# Side-chain swaps in a minibinder against a TIGR02293 family antitoxin

The site on this putative antitoxin of the TIGR02293 family mixes hydrophobic side chains with charged residues and loop backbone. A binder must cover the nonpolar surface while compensating the polar groups that it strips of water. All structures and binding effects described here are computed, not measured.

Target sequence: MKFYKIKEAKSDEVKEAVAAYGFTKDDMAGILGVSEKTYYNMMQKPTLGQEKSDRFHFIQQIFESGEEALGSKNSLSNWLKTPQPMLDGYVPLDMMRTITGSNRVLQILGRIKHGITA

Starting 90-residue binder: MFTPSQRKEIRGIARLFIYDLRVARERGQSLKEVARMLAKKYPESYVREAVREIYKEAKKADPEEKELYLEILRVFKELGLSDVEVEEDD

Structure prediction before any mutation:
Amino acid sequence: MKFYKIKEAKSDEVKEAVAAYGFTKDDMAGILGVSEKTYYNMMQKPTLGQEKSDRFHFIQQIFESGEEALGSKNSLSNWLKTPQPMLDGYVPLDMMRTITGSNRVLQILGRIKHGITA
Amino acid sequence: MFTPSQRKEIRGIARLFIYDLRVARERGQSLKEVARMLAKKYPESYVREAVREIYKEAKKADPEEKELYLEILRVFKELGLSDVEVEEDD
Repeated sequence: MKFYKIKEAKSDEVKEAVAAYGFTKDDMAGILGVSEKTYYNMMQKPTLGQEKSDRFHFIQQIFESGEEALGSKNSLSNWLKTPQPMLDGYVPLDMMRTITGSNRVLQILGRIKHGITA
Repeated sequence: MFTPSQRKEIRGIARLFIYDLRVARERGQSLKEVARMLAKKYPESYVREAVREIYKEAKKADPEEKELYLEILRVFKELGLSDVEVEEDD
């Protein structure tokens, strides 16, 4: 049987994202779907493994799309961390704790990105 | 005067304003109240410049988008947050 394989993410890439967007370790642990203790153990290994690498790549796609849409890492970070009336008052970073919420955040950022150039 | 990095941020804010106000219009919400809430989230100088970016886009927009952009511009003028007259070339 042939398993689908992805390029594994390095734990250093996760740490770099935390620093670049000003997230806490709790924020990153939450959107990766793990406890803070599990996150700490994950950061002691060189790579995340297939499942969490797949998740992190999706998170990176959201961050890249959001940075394009909002013009900077700082603007994206602030948008992700504050309640959004157009999302019924939800905080996008909290929504990203689920797959469904993550997809909605990506869709909204895509719509924002096209708002001037469309 | 804004740096290239700040201008990129300001364009992002303009995109957010357009998106949120388009959705508010579709939902029948007060554009003035939504715009007021949006403006509170950013430095006033950035808001004014984002409105100027929307003005630039309105001049080159297709008719349907132009209607929305002009309505947004009117709303921000009513709020006292538009500096369009300073750089008008029309």

Each candidate is made from the template, the best design so far. Residues belong to the binder unless marked as the target's.

## Y69F

Y69, on helix 4, grazes target G115 and I116. The Y69F variant is predicted to engage the target far more strongly than the starting design, and becomes the template. F69 only brushes target G115, which does not explain the gain. The effect may be indirect: R15 and E57 gain hydrogen bonds to target K113 and T117, respectively, although bonds elsewhere disappear.

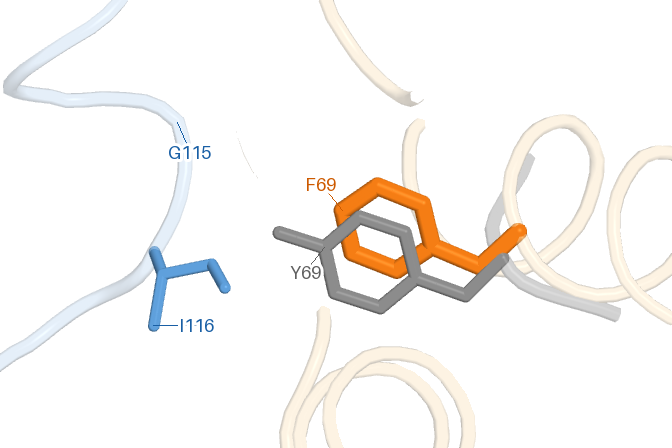
Y69F beside target G115 and I116, with the old side chain gray, the new one orange and target residues blue. Each close-up shows one of several predicted models, with close polar atoms joined by dashes; the text goes by what most predictions agree on, which may be fewer bonds.

## L16F, Q29E, K41N, K60S

L16 (helix 1) rests against target W79, loop residues Q29 and K41 graze target M86 and Q84, and K60 (helix 3) hydrogen-bonds to target T117. If these swaps are introduced, the target is expected to find the binder a far looser partner. No reliable pose emerges; crowding by phenylalanine or loss of lysine's reach could contribute.

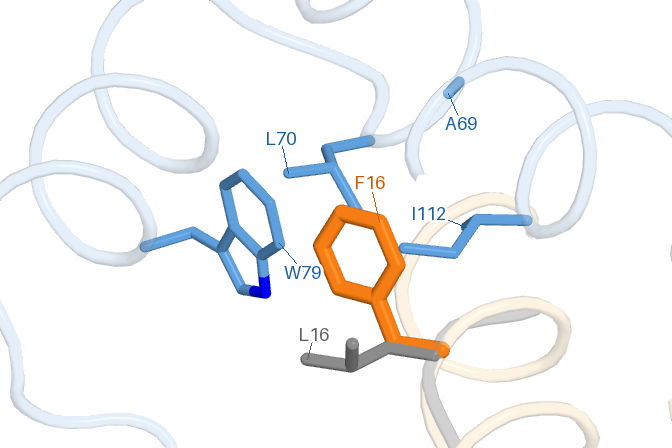
L16F superposed on the template pose, near target L70 and W79.

## S30D, E33K, K41Q

S30 (loop) and E33 (helix 2) lack persistent contacts, while K41 grazes target Q84. Introducing these swaps decreases predicted affinity. Q41 reaches target N78 and T82, but R15 and E57 each lose a bond to target backbone, and R27 approaches target R104. That repulsion may add to the cost.

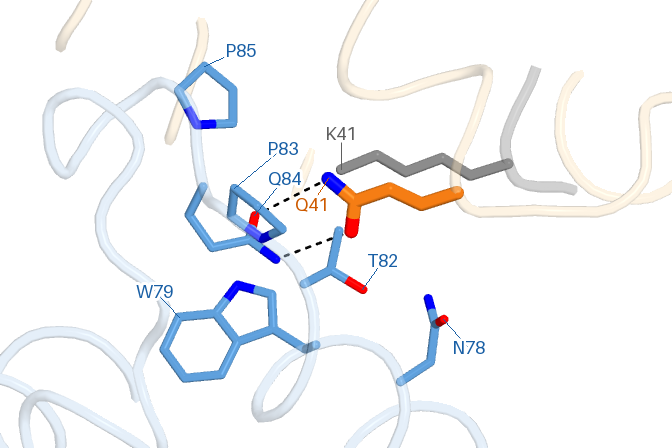
K41Q near target N78, T82 and Q84.

## D20S, V34I, E53V, E65N

D20 (helix 1) and V34 (helix 2) lie against target M86; E53 (helix 3) and E65 (helix 4) make no lasting contact. Modelling says these swaps strengthen the interface, and all are carried forward. I34 meets target P85, S20 eases off target M86 as Y19 covers it, and L16 gains target L70. Removing a carboxylate from beside methionine plausibly helps, though no swap is isolated.

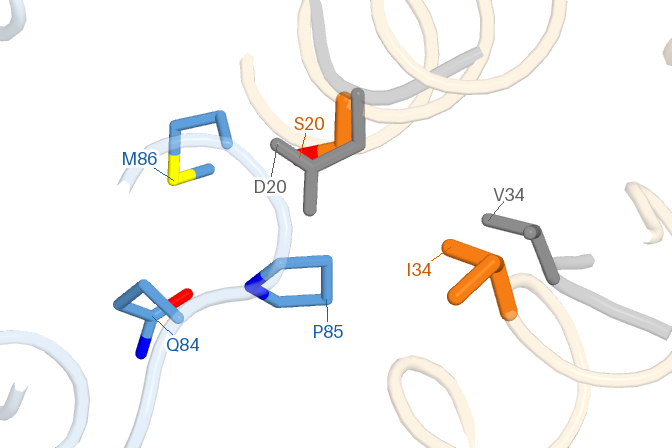
V34I and D20S near target Q84, P85 and M86.

## E9D, G12D, R15E, S20E

On helix 1, E9 hydrogen-bonds to target S72 and S75, G12 skims target A69–G71, and S20 brushes target M86. R15 bonds to the backbone of target E68 and A69 and lies across target I112, K113 and I116. With these swaps, the binder may well bind far less avidly, the model suggests. Its placement is uncertain. Carboxylates cannot replace arginine as a donor to backbone carbonyls, a likely part of the penalty.

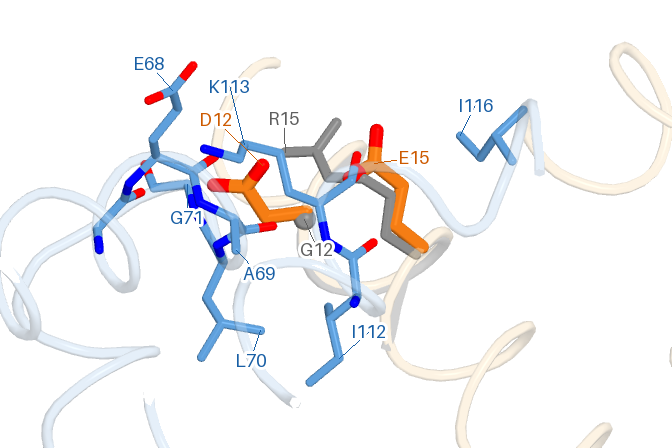
R15E and G12D superposed on the template pose, near target E68, A69 and G71.

## K8E, R15L, I34Y

K8 (helix 1) contacts target G71, R15 bonds to target E68 and A69, and I34 covers target P85. This variant is predicted to engage the target far less strongly than the template. Y34 adds a bond to the backbone of target P83, but L15 retains only target I112, suggesting that a short hydrophobe cannot stand in for arginine.

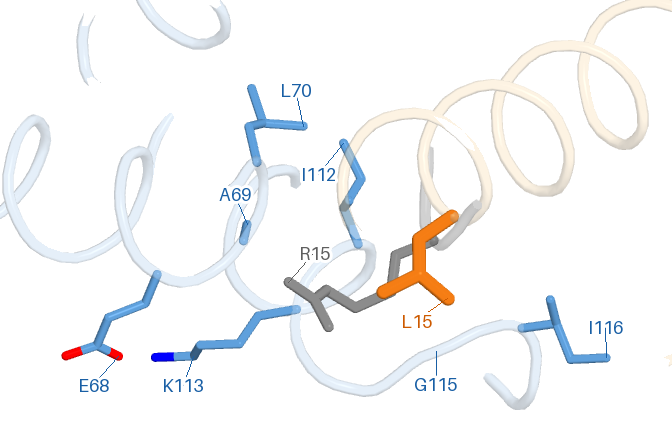
R15L near target E68, A69 and I112.

## K41Q, V53T, N65H

K41 touches target T82 and bonds through its backbone to target N78. V53 grazes target I116, and N65 target T117 and A118. With these swaps built in, the target is expected to find an essentially unchanged partner, so the template stays. Q41 adds a bond to target Q84, T53 disengages and H65 remains peripheral. Packing lost at L16 and V23 may offset any gain.

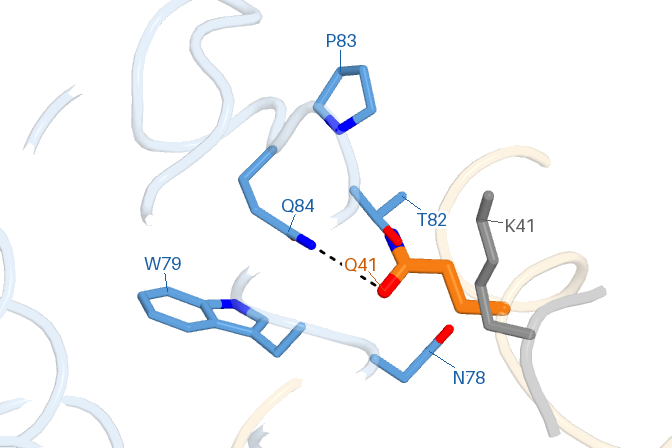
K41Q beside target N78, T82 and Q84.

## R15F, Y19T, K41R, V53A

R15 bonds to target backbone, and Y19 (helix 1) covers target M86, I108, R111 and I112. K41 contacts target N78 and T82; V53 skims target I116. Introducing these swaps sharply decreases computed affinity. No dependable complex is obtained, perhaps because arginine's donors and tyrosine's broad ring vanish together.

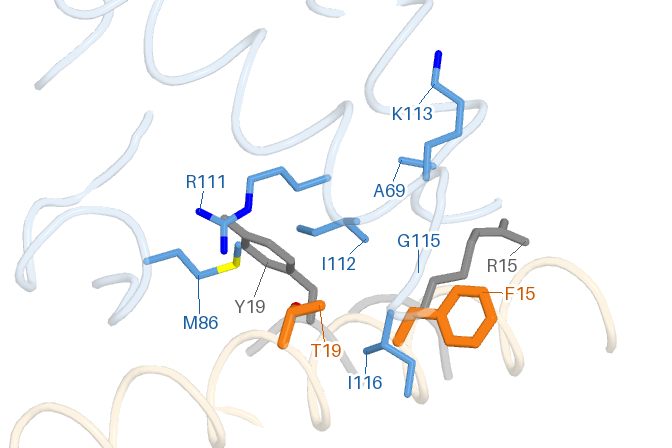
R15F and Y19T near target A69, M86 and I112.

## E9F, R15K, L16V, K41R

E9 bonds to target S72 and S75, R15 to target E68 and A69, and K41 to target N78; L16 sits against target L70 and W79. Modelling says these swaps greatly weaken the interface. F9 and K15 retain packing but lose their hydrogen bonds, V16 shifts to target I112, and R41 bonds to target P83 and Q84. Positive charge alone may be insufficient at position 15.

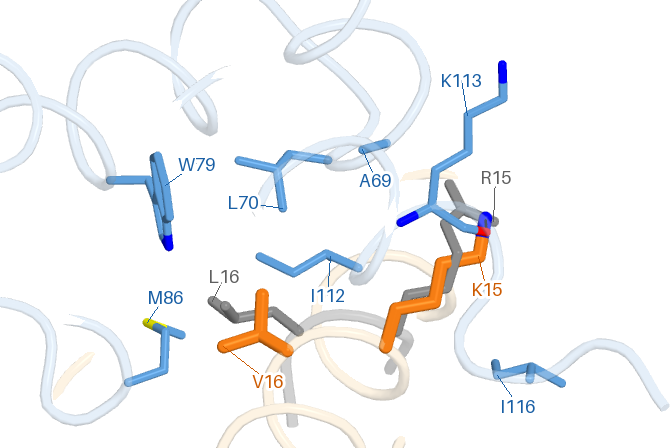
R15K and L16V near target A69, W79 and I112.

## K8Y, E9Q, R15M, Y19W

K8 and E9 contact target G71, S72 and S75, while R15 and Y19 both meet target I112. With these swaps, the modelled binder may well bind far less avidly. Without a credible pose the cause is unclear, although methionine lacks arginine's hydrogen-bond donors.

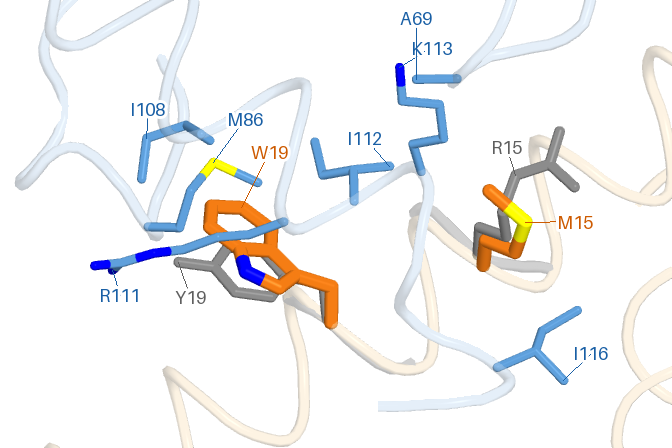
R15M and Y19W superposed on the template pose, near target A69, M86 and I112.

## K8Y, R15Y, L16W

K8 touches target G71, R15 spans target A69 and I116, and L16 meets target L70 and W79. This variant is predicted to engage the target far less strongly than the template. Its position is unresolved; the added rings may overcrowd this face of helix 1.

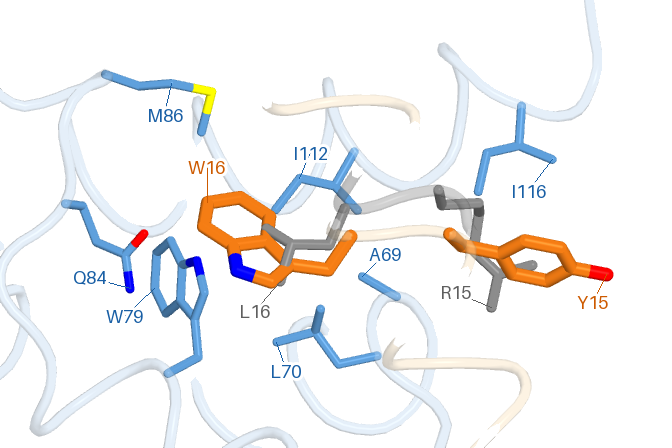
R15Y and L16W near target L70, W79 and I112.

## R15M, K41R, N65R, F69Y

R15 bonds to target E68 and A69, K41 contacts target N78 and T82, and N65 and F69 skim the target's C-terminal tail. If these swaps are made, the target is expected to find a looser partner. R65 and Y69 both bond to the backbone of target I116, and R41 preserves lysine's contacts. M15 keeps only target I112, a loss that probably outweighs the additions.

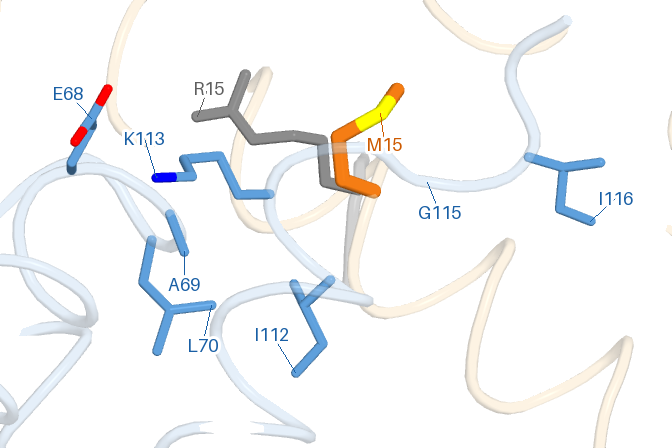
R15M near target E68, A69 and I112.

## Y19W, R27L, Y42L

Y19 covers target M86, I108, R111 and I112. R27 (helix 1) bonds to the backbone of target P85 and forms a salt bridge with target D88, close to target R104. Loop residue Y42 grazes target S75 and N78. Introducing these swaps increases predicted affinity, giving a new template. W19 trades target R111 for target L87, L27 settles against target M86, and L42 disengages. R11 now reaches target I116 and T117. Fuller nonpolar coverage and relief of repulsion may both contribute.

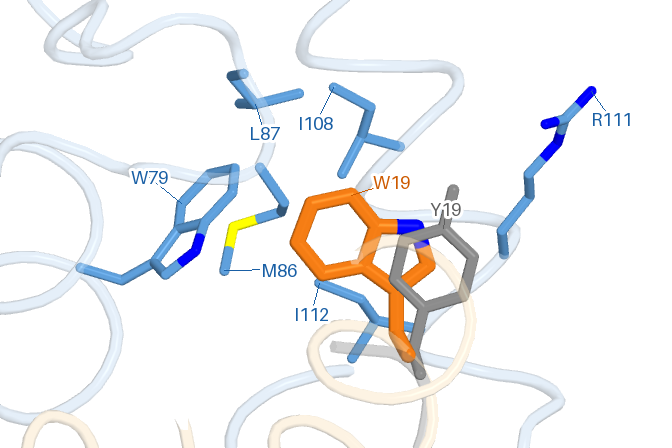
Y19W among target M86, L87, I108 and I112.

## A24I, E57D, F69Y

A24 (helix 1) grazes target M86, and F69 target G115. E57 (helix 3) lies against target I116 and bonds to both backbone and side chain of target T117. Modelling says these swaps greatly weaken the interface. I24 packs against target M86, but D57 and R11 lose hold of the target's tail. Aspartate is probably too short, though restoring Y69 may also cost.

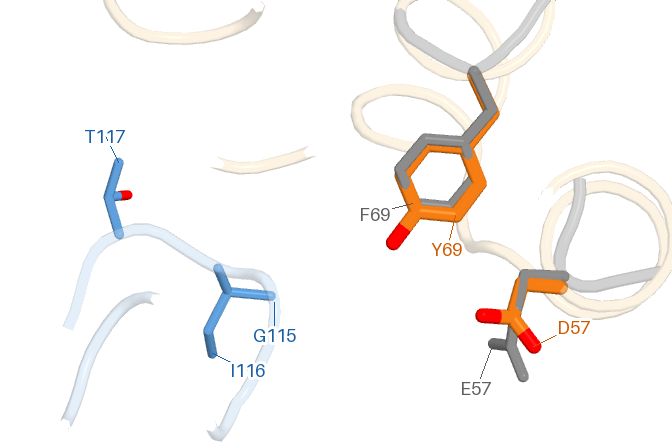
E57D and F69Y near target G115, I116 and T117.

## L27R

L27 rests against target M86. With L27R, the binder may well bind far less avidly, by this calculation. R27 regains the salt bridge to target D88 and bonds to the backbone of target M86, yet sits near target R104, while R11 loses its tail contacts. This isolated swap suggests that repulsion and lost nonpolar packing can outweigh a salt bridge.

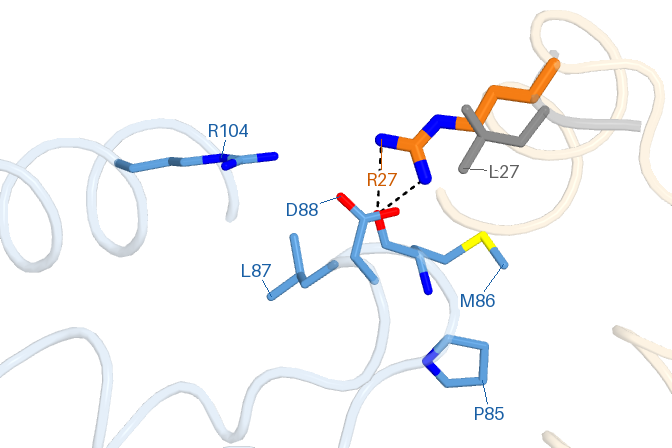
L27R near target M86, D88 and R104.

## K8T, R11F, S20L, V23I

On helix 1, K8 touches target G71, and R11 lies on target I116 while bonding to the backbone of target T117. S20 grazes target M86, which V23 contacts more fully. This variant is predicted to engage the target far less strongly than the template. No trustworthy pose explains why, although phenylalanine cannot supply R11's hydrogen bond.

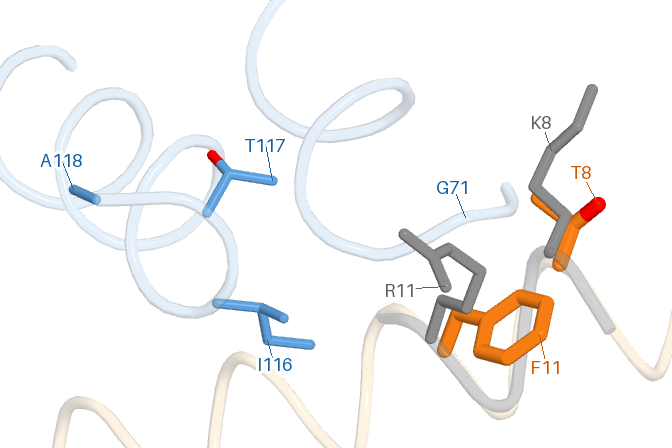
R11F and K8T near target G71, I116 and T117.

## Final design and site preferences

The best design carries Y19W, D20S, R27L, V34I, Y42L, E53V, E65N and Y69F. It is predicted to bind far more strongly than the start, through a confidently modelled interface.

Final sequence: MFTPSQRKEIRGIARLFIWSLRVARELGQSLKEIARMLAKKLPESYVREAVRVIYKEAKKADPENKELFLEILRVFKELGLSDVEVEEDD

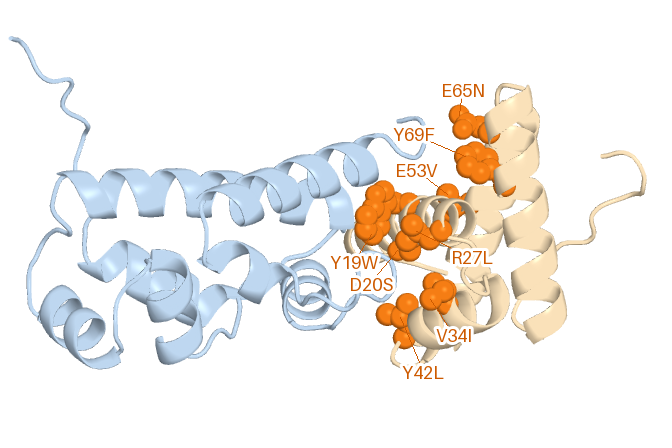
The final complex, with the target pale blue, the binder pale orange and side chains changed from the start as orange spheres.

The predictions favor a hydrophobic center carried by helix 1: leucine at 16 against target L70 and W79, a large aromatic at 19 between target M86 and I112, and aliphatic side chains at 23 and 27 over target M86. I34 and M37 extend this cover to target P85.

They also favor long polar side chains around that center: R15 bonding to the backbone of target A69 and K113, E9 to target S75, and R11, E57 and K60 to target T117. Every candidate replacing R15 fares worse, although each carries other swaps too. Shortening E57 or loading positions 8, 15 and 16 with aromatics looks similarly unfavorable. The clearest predicted preferences come from single swaps: phenylalanine over tyrosine at 69, and leucine over arginine at 27, where a positive charge approaches target R104.